Interviewer: How does a binder grip a site made mostly of loops, where aromatic rings lie among acidic side chains that prefer to stay in water? The target is a plasmid pRiA4b Orf3-like domain-containing protein from Bacillota.

Its sequence, possibly one domain of the protein: MKREKEVSYVISVSLGTGCYRHIKISSNATLDCFAQAVLDAFEFDNDHLYAFFLNNKRWDNGDAYYSDNADSADRLATHYKLKQVGLTAGKKFLYLFDFGDDWTFNCKVLRILEEETKKPEVIRSKGEAPEQYYDEYEEEYEEDFDDDDD

The starting minibinder: RRRRRRRGRRWYIFDVTVENPDGTLRVKTIELSLRTDYTEEELIDKVREIVRNAPRAYFGRREVDIDNSTIYVRLREVQ

Predicted starting complex, target first:
Amino acid sequence: MKREKEVSYVISVSLGTGCYRHIKISSNATLDCFAQAVLDAFEFDNDHLYAFFLNNKRWDNGDAYYSDNADSADRLATHYKLKQVGLTAGKKFLYLFDFGDDWTFNCKVLRILEEETKKPEVIRSKGEAPEQYYDEYEEEYEEDFDDDDD
Amino acid sequence: RRRRRRRGRRWYIFDVTVENPDGTLRVKTIELSLRTDYTEEELIDKVREIVRNAPRAYFGRREVDIDNSTIYVRLREVQ
């Protein structure tokens, strides 16, 4: 009788030089679960559509998986487990979040481990996460006079 | 003292029509959260770009021949 071994991935996710997170996640998790884990790692709200480009080619719809949109009928990230999409050590792929603001997460499979992961886990963190939304600074063109001139 | 304000973003509703080379039309209502500092022309151009680059987010594989289609976009309303 052969025991089934659990597999987990360690995936590096980067927004740019010096800012990355390493996420450990079960091979049984969906691409959508991974998408949420990335947003959690960077403290982004999950409030936009997204796509994965598993051949690492931006806008190449031949190997793309999409967020669940009730009108979409094809290749939904919620329907595919990570083990089903050909992740090997060293594989690079793109996670494009928010088609309006175009957040591009560069992903790389670092390691494949024979171990269970119950919930996605950030196991390494480097660099400060950027703000998803900027607070606008009011230009205080000497308009604080009212506070001073009472 | 500097006061911080949240960057203005709004949900916009667009009527998008894709005309395939054979003349068939595919229509979608698309909602996007976009910056309020865009003009209407910039909003429409942005939506057209998104649909051209990510058609499978909105349409099935066989619904549109996106590389050879014309994309019409109309801003419906701000939410």

Designer: It has to cover the rings without stranding the charges. Every structure and outcome here is a prediction, with no binding measurement behind it. Each mutant is built on and compared with the template, the best design so far. Residues are the binder's unless assigned to the target.

Interviewer: What do R6L and I50Y do?

Designer: The mutant ranks worse. Loop residue R6 only grazes the target, while helix residue I50 rests on target F99. Tyrosine may crowd that contact, but there is no reliable pose to check.

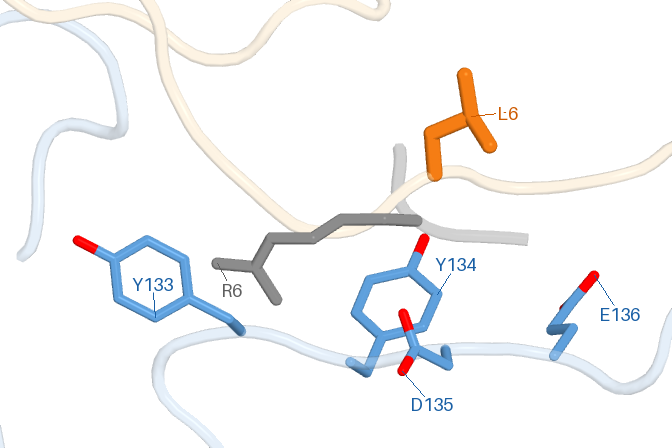
R6L near target Y133, Y134, D135 and E136, with the old side chain gray, the new one orange and target residues blue. Here and below, any dashes link polar atoms that lie close in one sampled model; only those that persist from model to model count as bonds in the text.

Interviewer: And R6Y, R56P and G60P?

Designer: They come out ahead in the prediction, and all enter the template. Y6 lies against target E136, and P60 reaches target S72. P56 gives up arginine's salt bridge to target D74 but escapes the like charge of target R75, fitting against target N61, Y66 and A73 with a backbone hydrogen bond to the last. A57 loses its bond to target N69. The prolines may stiffen the loop usefully, though no substitution earns the credit alone.

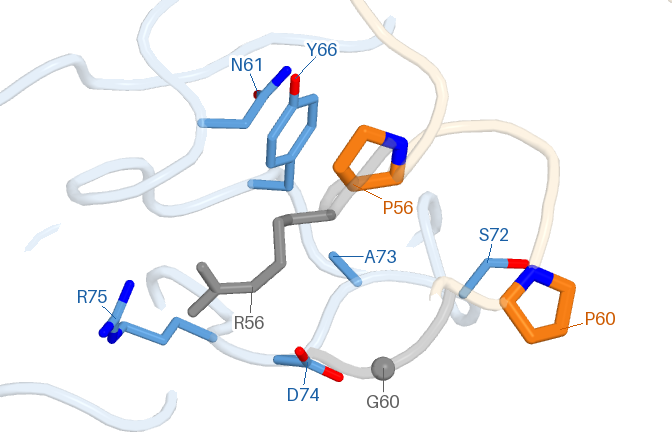
R56P and G60P with target N61, Y66, S72, A73, D74 and R75.

Interviewer: How about K46R, P56R and Y58F?

Designer: That combination ranks worse. R46 bonds to target F99 and D102, F58 touches target L49 and F99, and R56 regains target D74. But the binder shifts, losing backbone bonds to target S72 and A73, and A54 leaves target F99. Those losses may outweigh the new salt bridges.

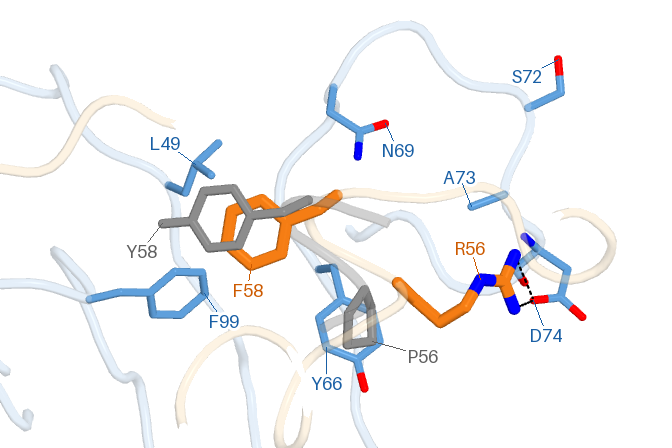
P56R and Y58F with target L49, Y66, S72, A73, D74 and F99.

Interviewer: R10K, L32V and Y58R?

Designer: They fall far behind in the prediction, with no dependable pose. Strand residues R10 and L32 have no steady partner, whereas Y58 covers target L49. A charge beside that leucine is a plausible cause, though the strand substitutions could also disturb the fold.

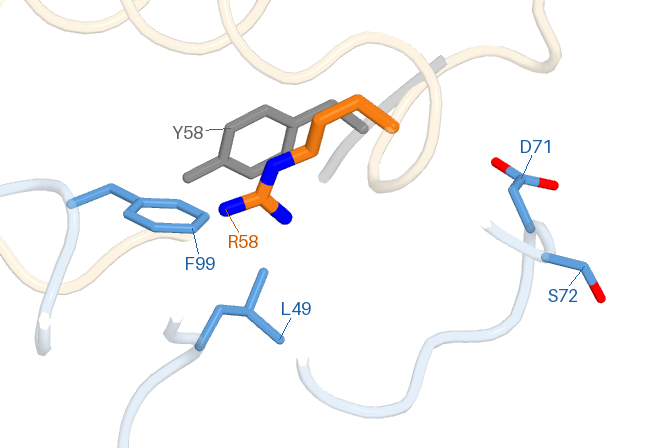
Y58R with target L49, D71, S72 and F99.

Interviewer: What if Y6R and P56R restore those arginines?

Designer: The mutant ranks worse. R6 pairs with target D101, but position 56 loses its backbone bond to target A73 and the binder moves. Loop shape may matter more than added positive charge.

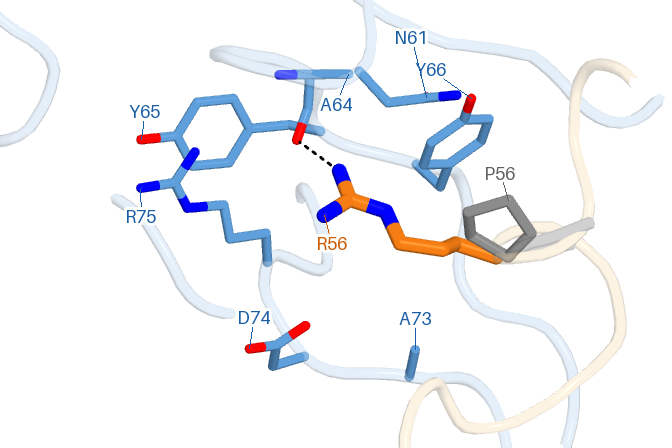
P56R with target N61, A64, Y66, A73, D74 and R75.

Interviewer: What about A57G with F59W?

Designer: They rank far worse, leaving the pose uncertain. Glycine removes the methyl group lying against target Y66 and F99, and tryptophan adds bulk where F59 only brushes target S72. Either could be responsible.

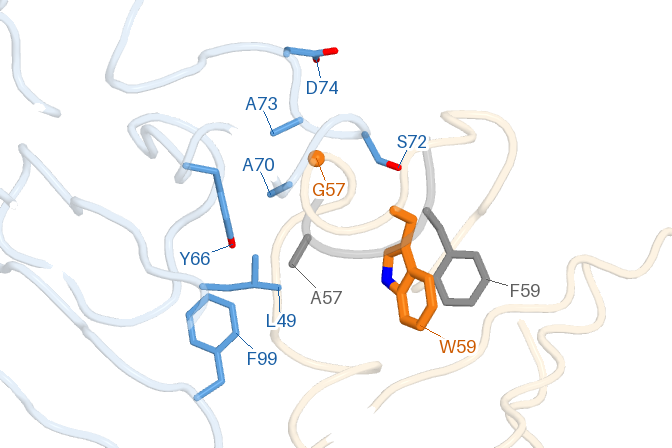
A57G and F59W laid onto the earlier pose, near target Y66, S72 and F99.

Interviewer: And S33Q alone?

Designer: It is predicted to stabilize the complex and is kept. On the second strand, serine scarcely reaches the target. Glutamine lies against target H48 and Y133 and hydrogen-bonds to the latter, so its length probably helps. Meanwhile K46 gains a salt bridge to target D102, and L34 leaves target G100.

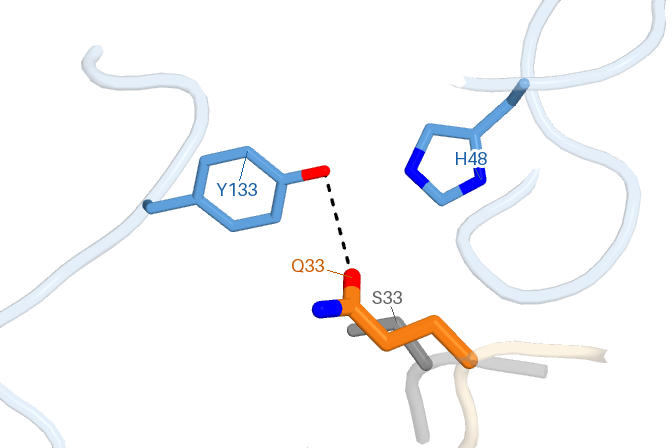
S33Q with target H48 and Y133.

Interviewer: R1N with I50W?

Designer: This pair comes out far behind in the prediction, without a trustworthy pose. In the template, R1 touches target E143 and D144, and I50 meets target F99. Again a large ring at 50 may not fit, but neither ring is tried alone.

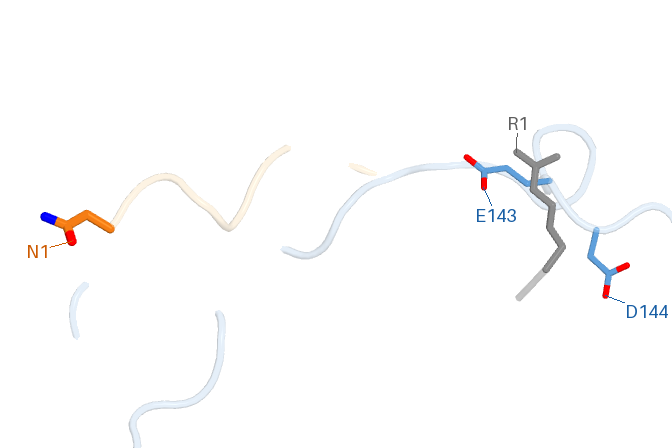
R1N laid onto the earlier pose, near target E143 and D144.

Interviewer: What does A57S do?

Designer: It ranks far worse, and no pose is convincing. Serine adds just a hydroxyl where alanine meets target Y66 and F99. Burying that polar group is probably costly, and together with the glycine mutant this suggests a spot suited to a methyl.

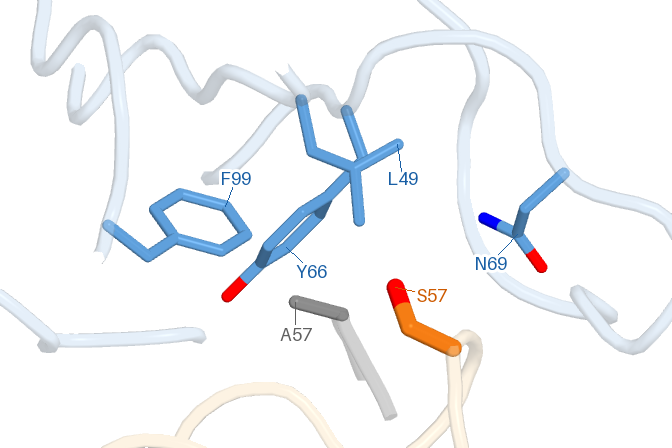
A57S with target L49, Y66, N69 and F99.

Interviewer: K28H and P60M?

Designer: They are predicted to destabilize the complex greatly. K28 loses its salt bridge to target D71, which P60 also skims, and neither new residue finds a steady partner. The binder shifts, and R9 trades target D101 for target D45 and D47. Lost charge or a looser loop could explain it.

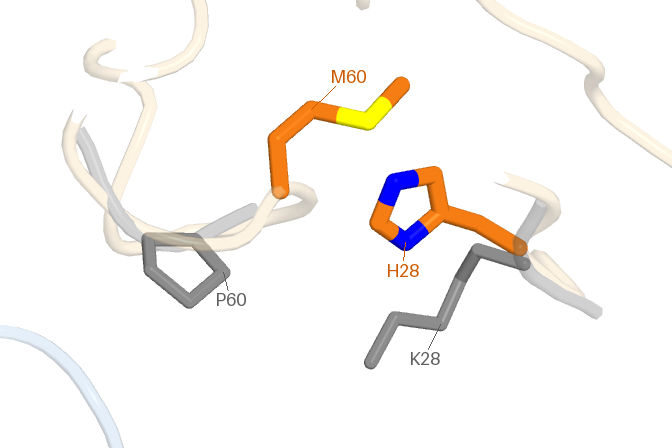
P60M and K28H, with the old binder laid onto the new pose and no target residue close enough to draw.

Interviewer: How do R2V, R3Y and Y58F fare?

Designer: They come out behind in the prediction. V2 gains contact with target E138 and F58 stays on target L49, but Y3 cannot keep arginine's salt bridge to target E139. That may be the cost, along with a shift that takes W11 off target H48.

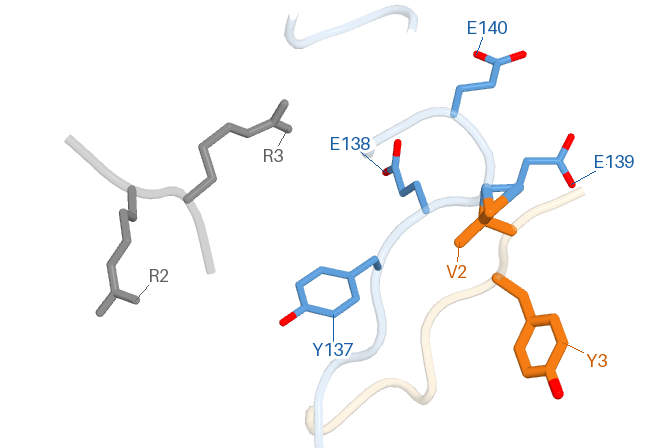
R3Y and R2V near target Y137, E138, E139 and E140, with the old binder laid onto the new pose.

Interviewer: And R9N?

Designer: It ranks worse. On the first strand, asparagine touches target Y133 and bonds to the backbone of target Y134, but gives up the salt bridge to target D101. As the binder moves, K46 also loses target D102, suggesting that R9 holds this region in register.

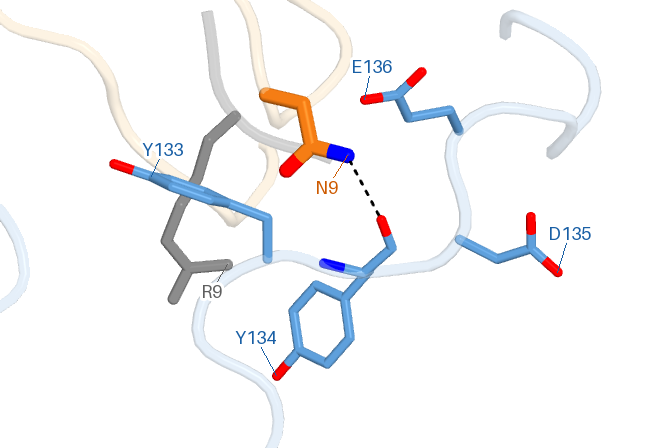
R9N near target Y133, Y134, D135 and E136, with the old binder laid onto the new pose.

Interviewer: What of K46R with R62H?

Designer: The pair ranks better and joins the template. Position 46 exchanges a salt bridge to target D102 for hydrogen bonds to the backbone of target F99 and G100, a job suited to arginine's forked tip. Position 62 has no steady contact either way. R46 is the likelier contributor, but it is never isolated and also appears in an earlier losing mutant.

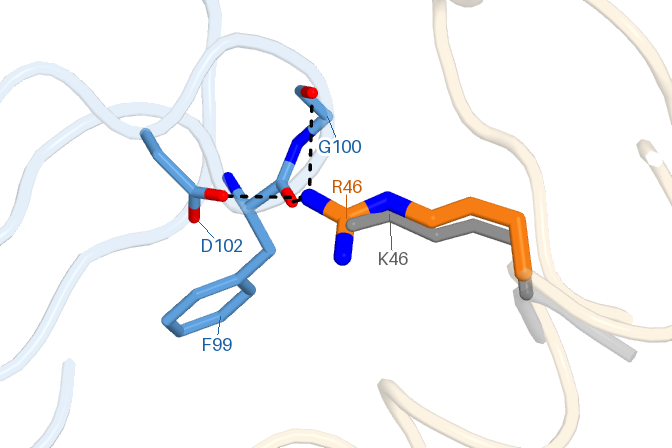
K46R with target F99, G100 and D102.

Interviewer: N53K and P56R?

Designer: They rank far worse. K53 still meets target W59 and R56 still meets target Y66, but both positions lose target N61, as does binder R61 in the shifted pose. Every mutant restoring R56 falls behind, though always alongside other substitutions.

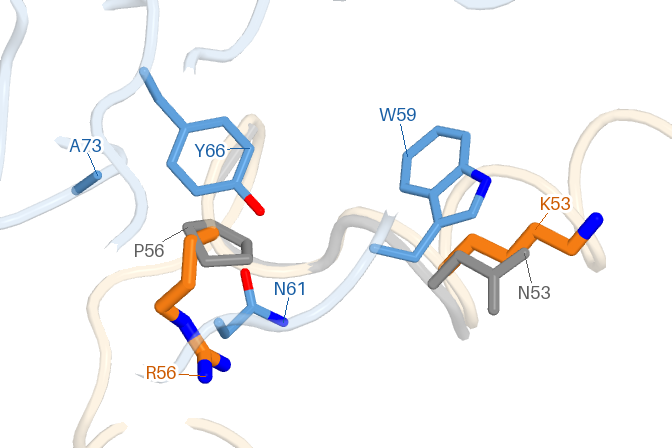
P56R and N53K with target W59, N61, Y66 and A73.

Interviewer: What happens with P55T?

Designer: It comes out ahead in the prediction and is carried forward. Both residues merely graze target N61, so direct contact doesn't explain it. Nearby, P56 regains its backbone bond to target A73 and Y58 reaches target F99, while R61 loses a bond to target A64. Threonine may let the loop settle differently.

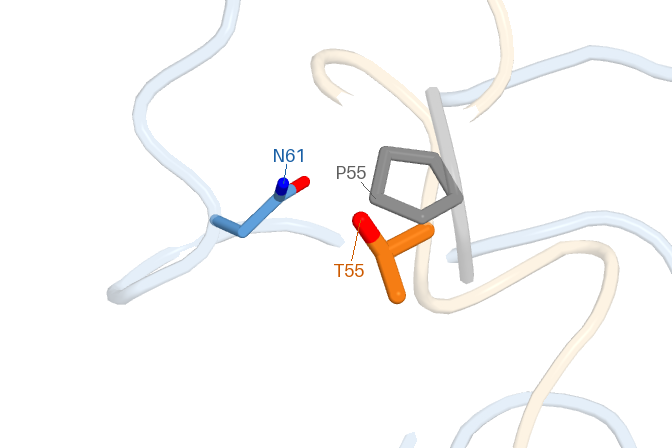
P55T with target N61.

Interviewer: And R35I?

Designer: It is predicted to destabilize the complex. R35, on the second strand, has no steady partner, and isoleucine hardly reaches the target, so the local cause is unclear. The binder does move, costing Q33 its hydrogen bond to target H48 and Y58 its contact with target F99.

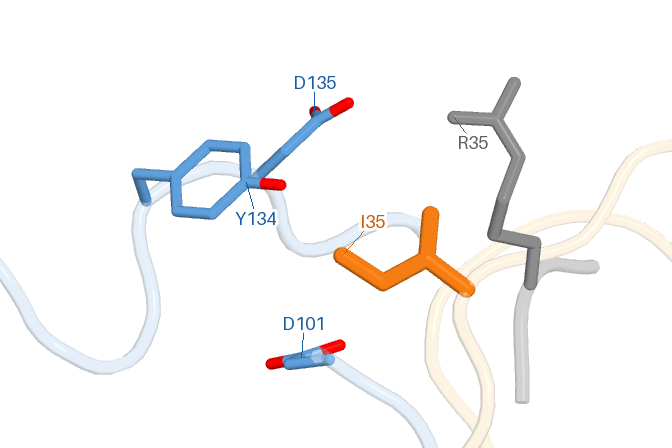
R35I near target D101, Y134 and D135, with the old binder laid onto the new pose.

Interviewer: N53R with Y58M?

Designer: This mutant lands far behind in the prediction, in an altered pose. R53 keeps its contacts with target W59 and N61 but brings a positive charge near target R58. Methionine loses tyrosine's close fit against target L49 and F99. Repulsion and poorer packing may both contribute.

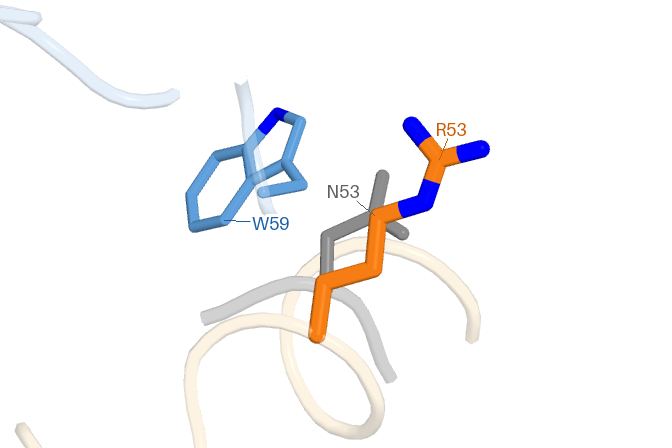
N53R with target W59.

Interviewer: Which design is best overall?

Designer: The one carrying R6Y, S33Q, K46R, P55T, R56P, G60P and R62H. It ranks far better than the start, and its interface is predicted with confidence.

Its sequence: RRRRRYRGRRWYIFDVTVENPDGTLRVKTIELQLRTDYTEEELIDRVREIVRNATPAYFPRHEVDIDNSTIYVRLREVQ

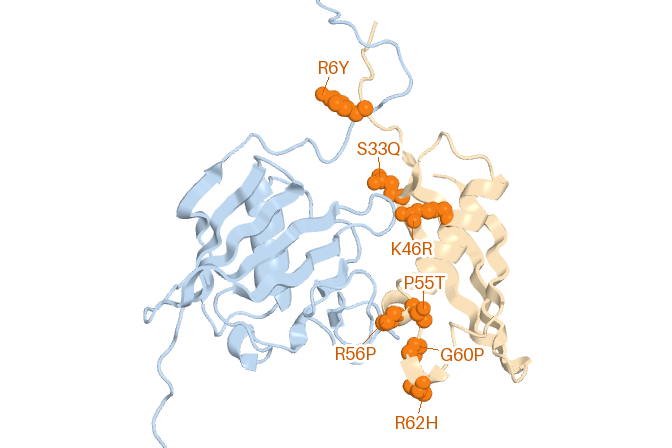
The whole final complex, with the target pale blue, the binder pale orange and side chains that differ from the start as orange spheres.

Interviewer: So what does this target want from a binder?

Designer: The predictions favor compact nonpolar side chains against target W59, Y66 and F99, supplied by I50, A54, P56 and especially A57, with Y58 covering target L49 and F99. Around that patch they favor hydrogen bonders: Q33 reaching target H48 and Y133, R46 at the backbone of target F99 and G100, and a neutral N53 beside target W59 and N61. Positive charge seems most useful with a definite partner, as R9 has in target D101 and, less certainly, K28 in target D71.

They disfavor serine at 57, asparagine at 9 and isoleucine at 35. On the weaker evidence of combined substitutions, they also argue against large rings at 50, positive charge at 53 or 56, and replacing Y58.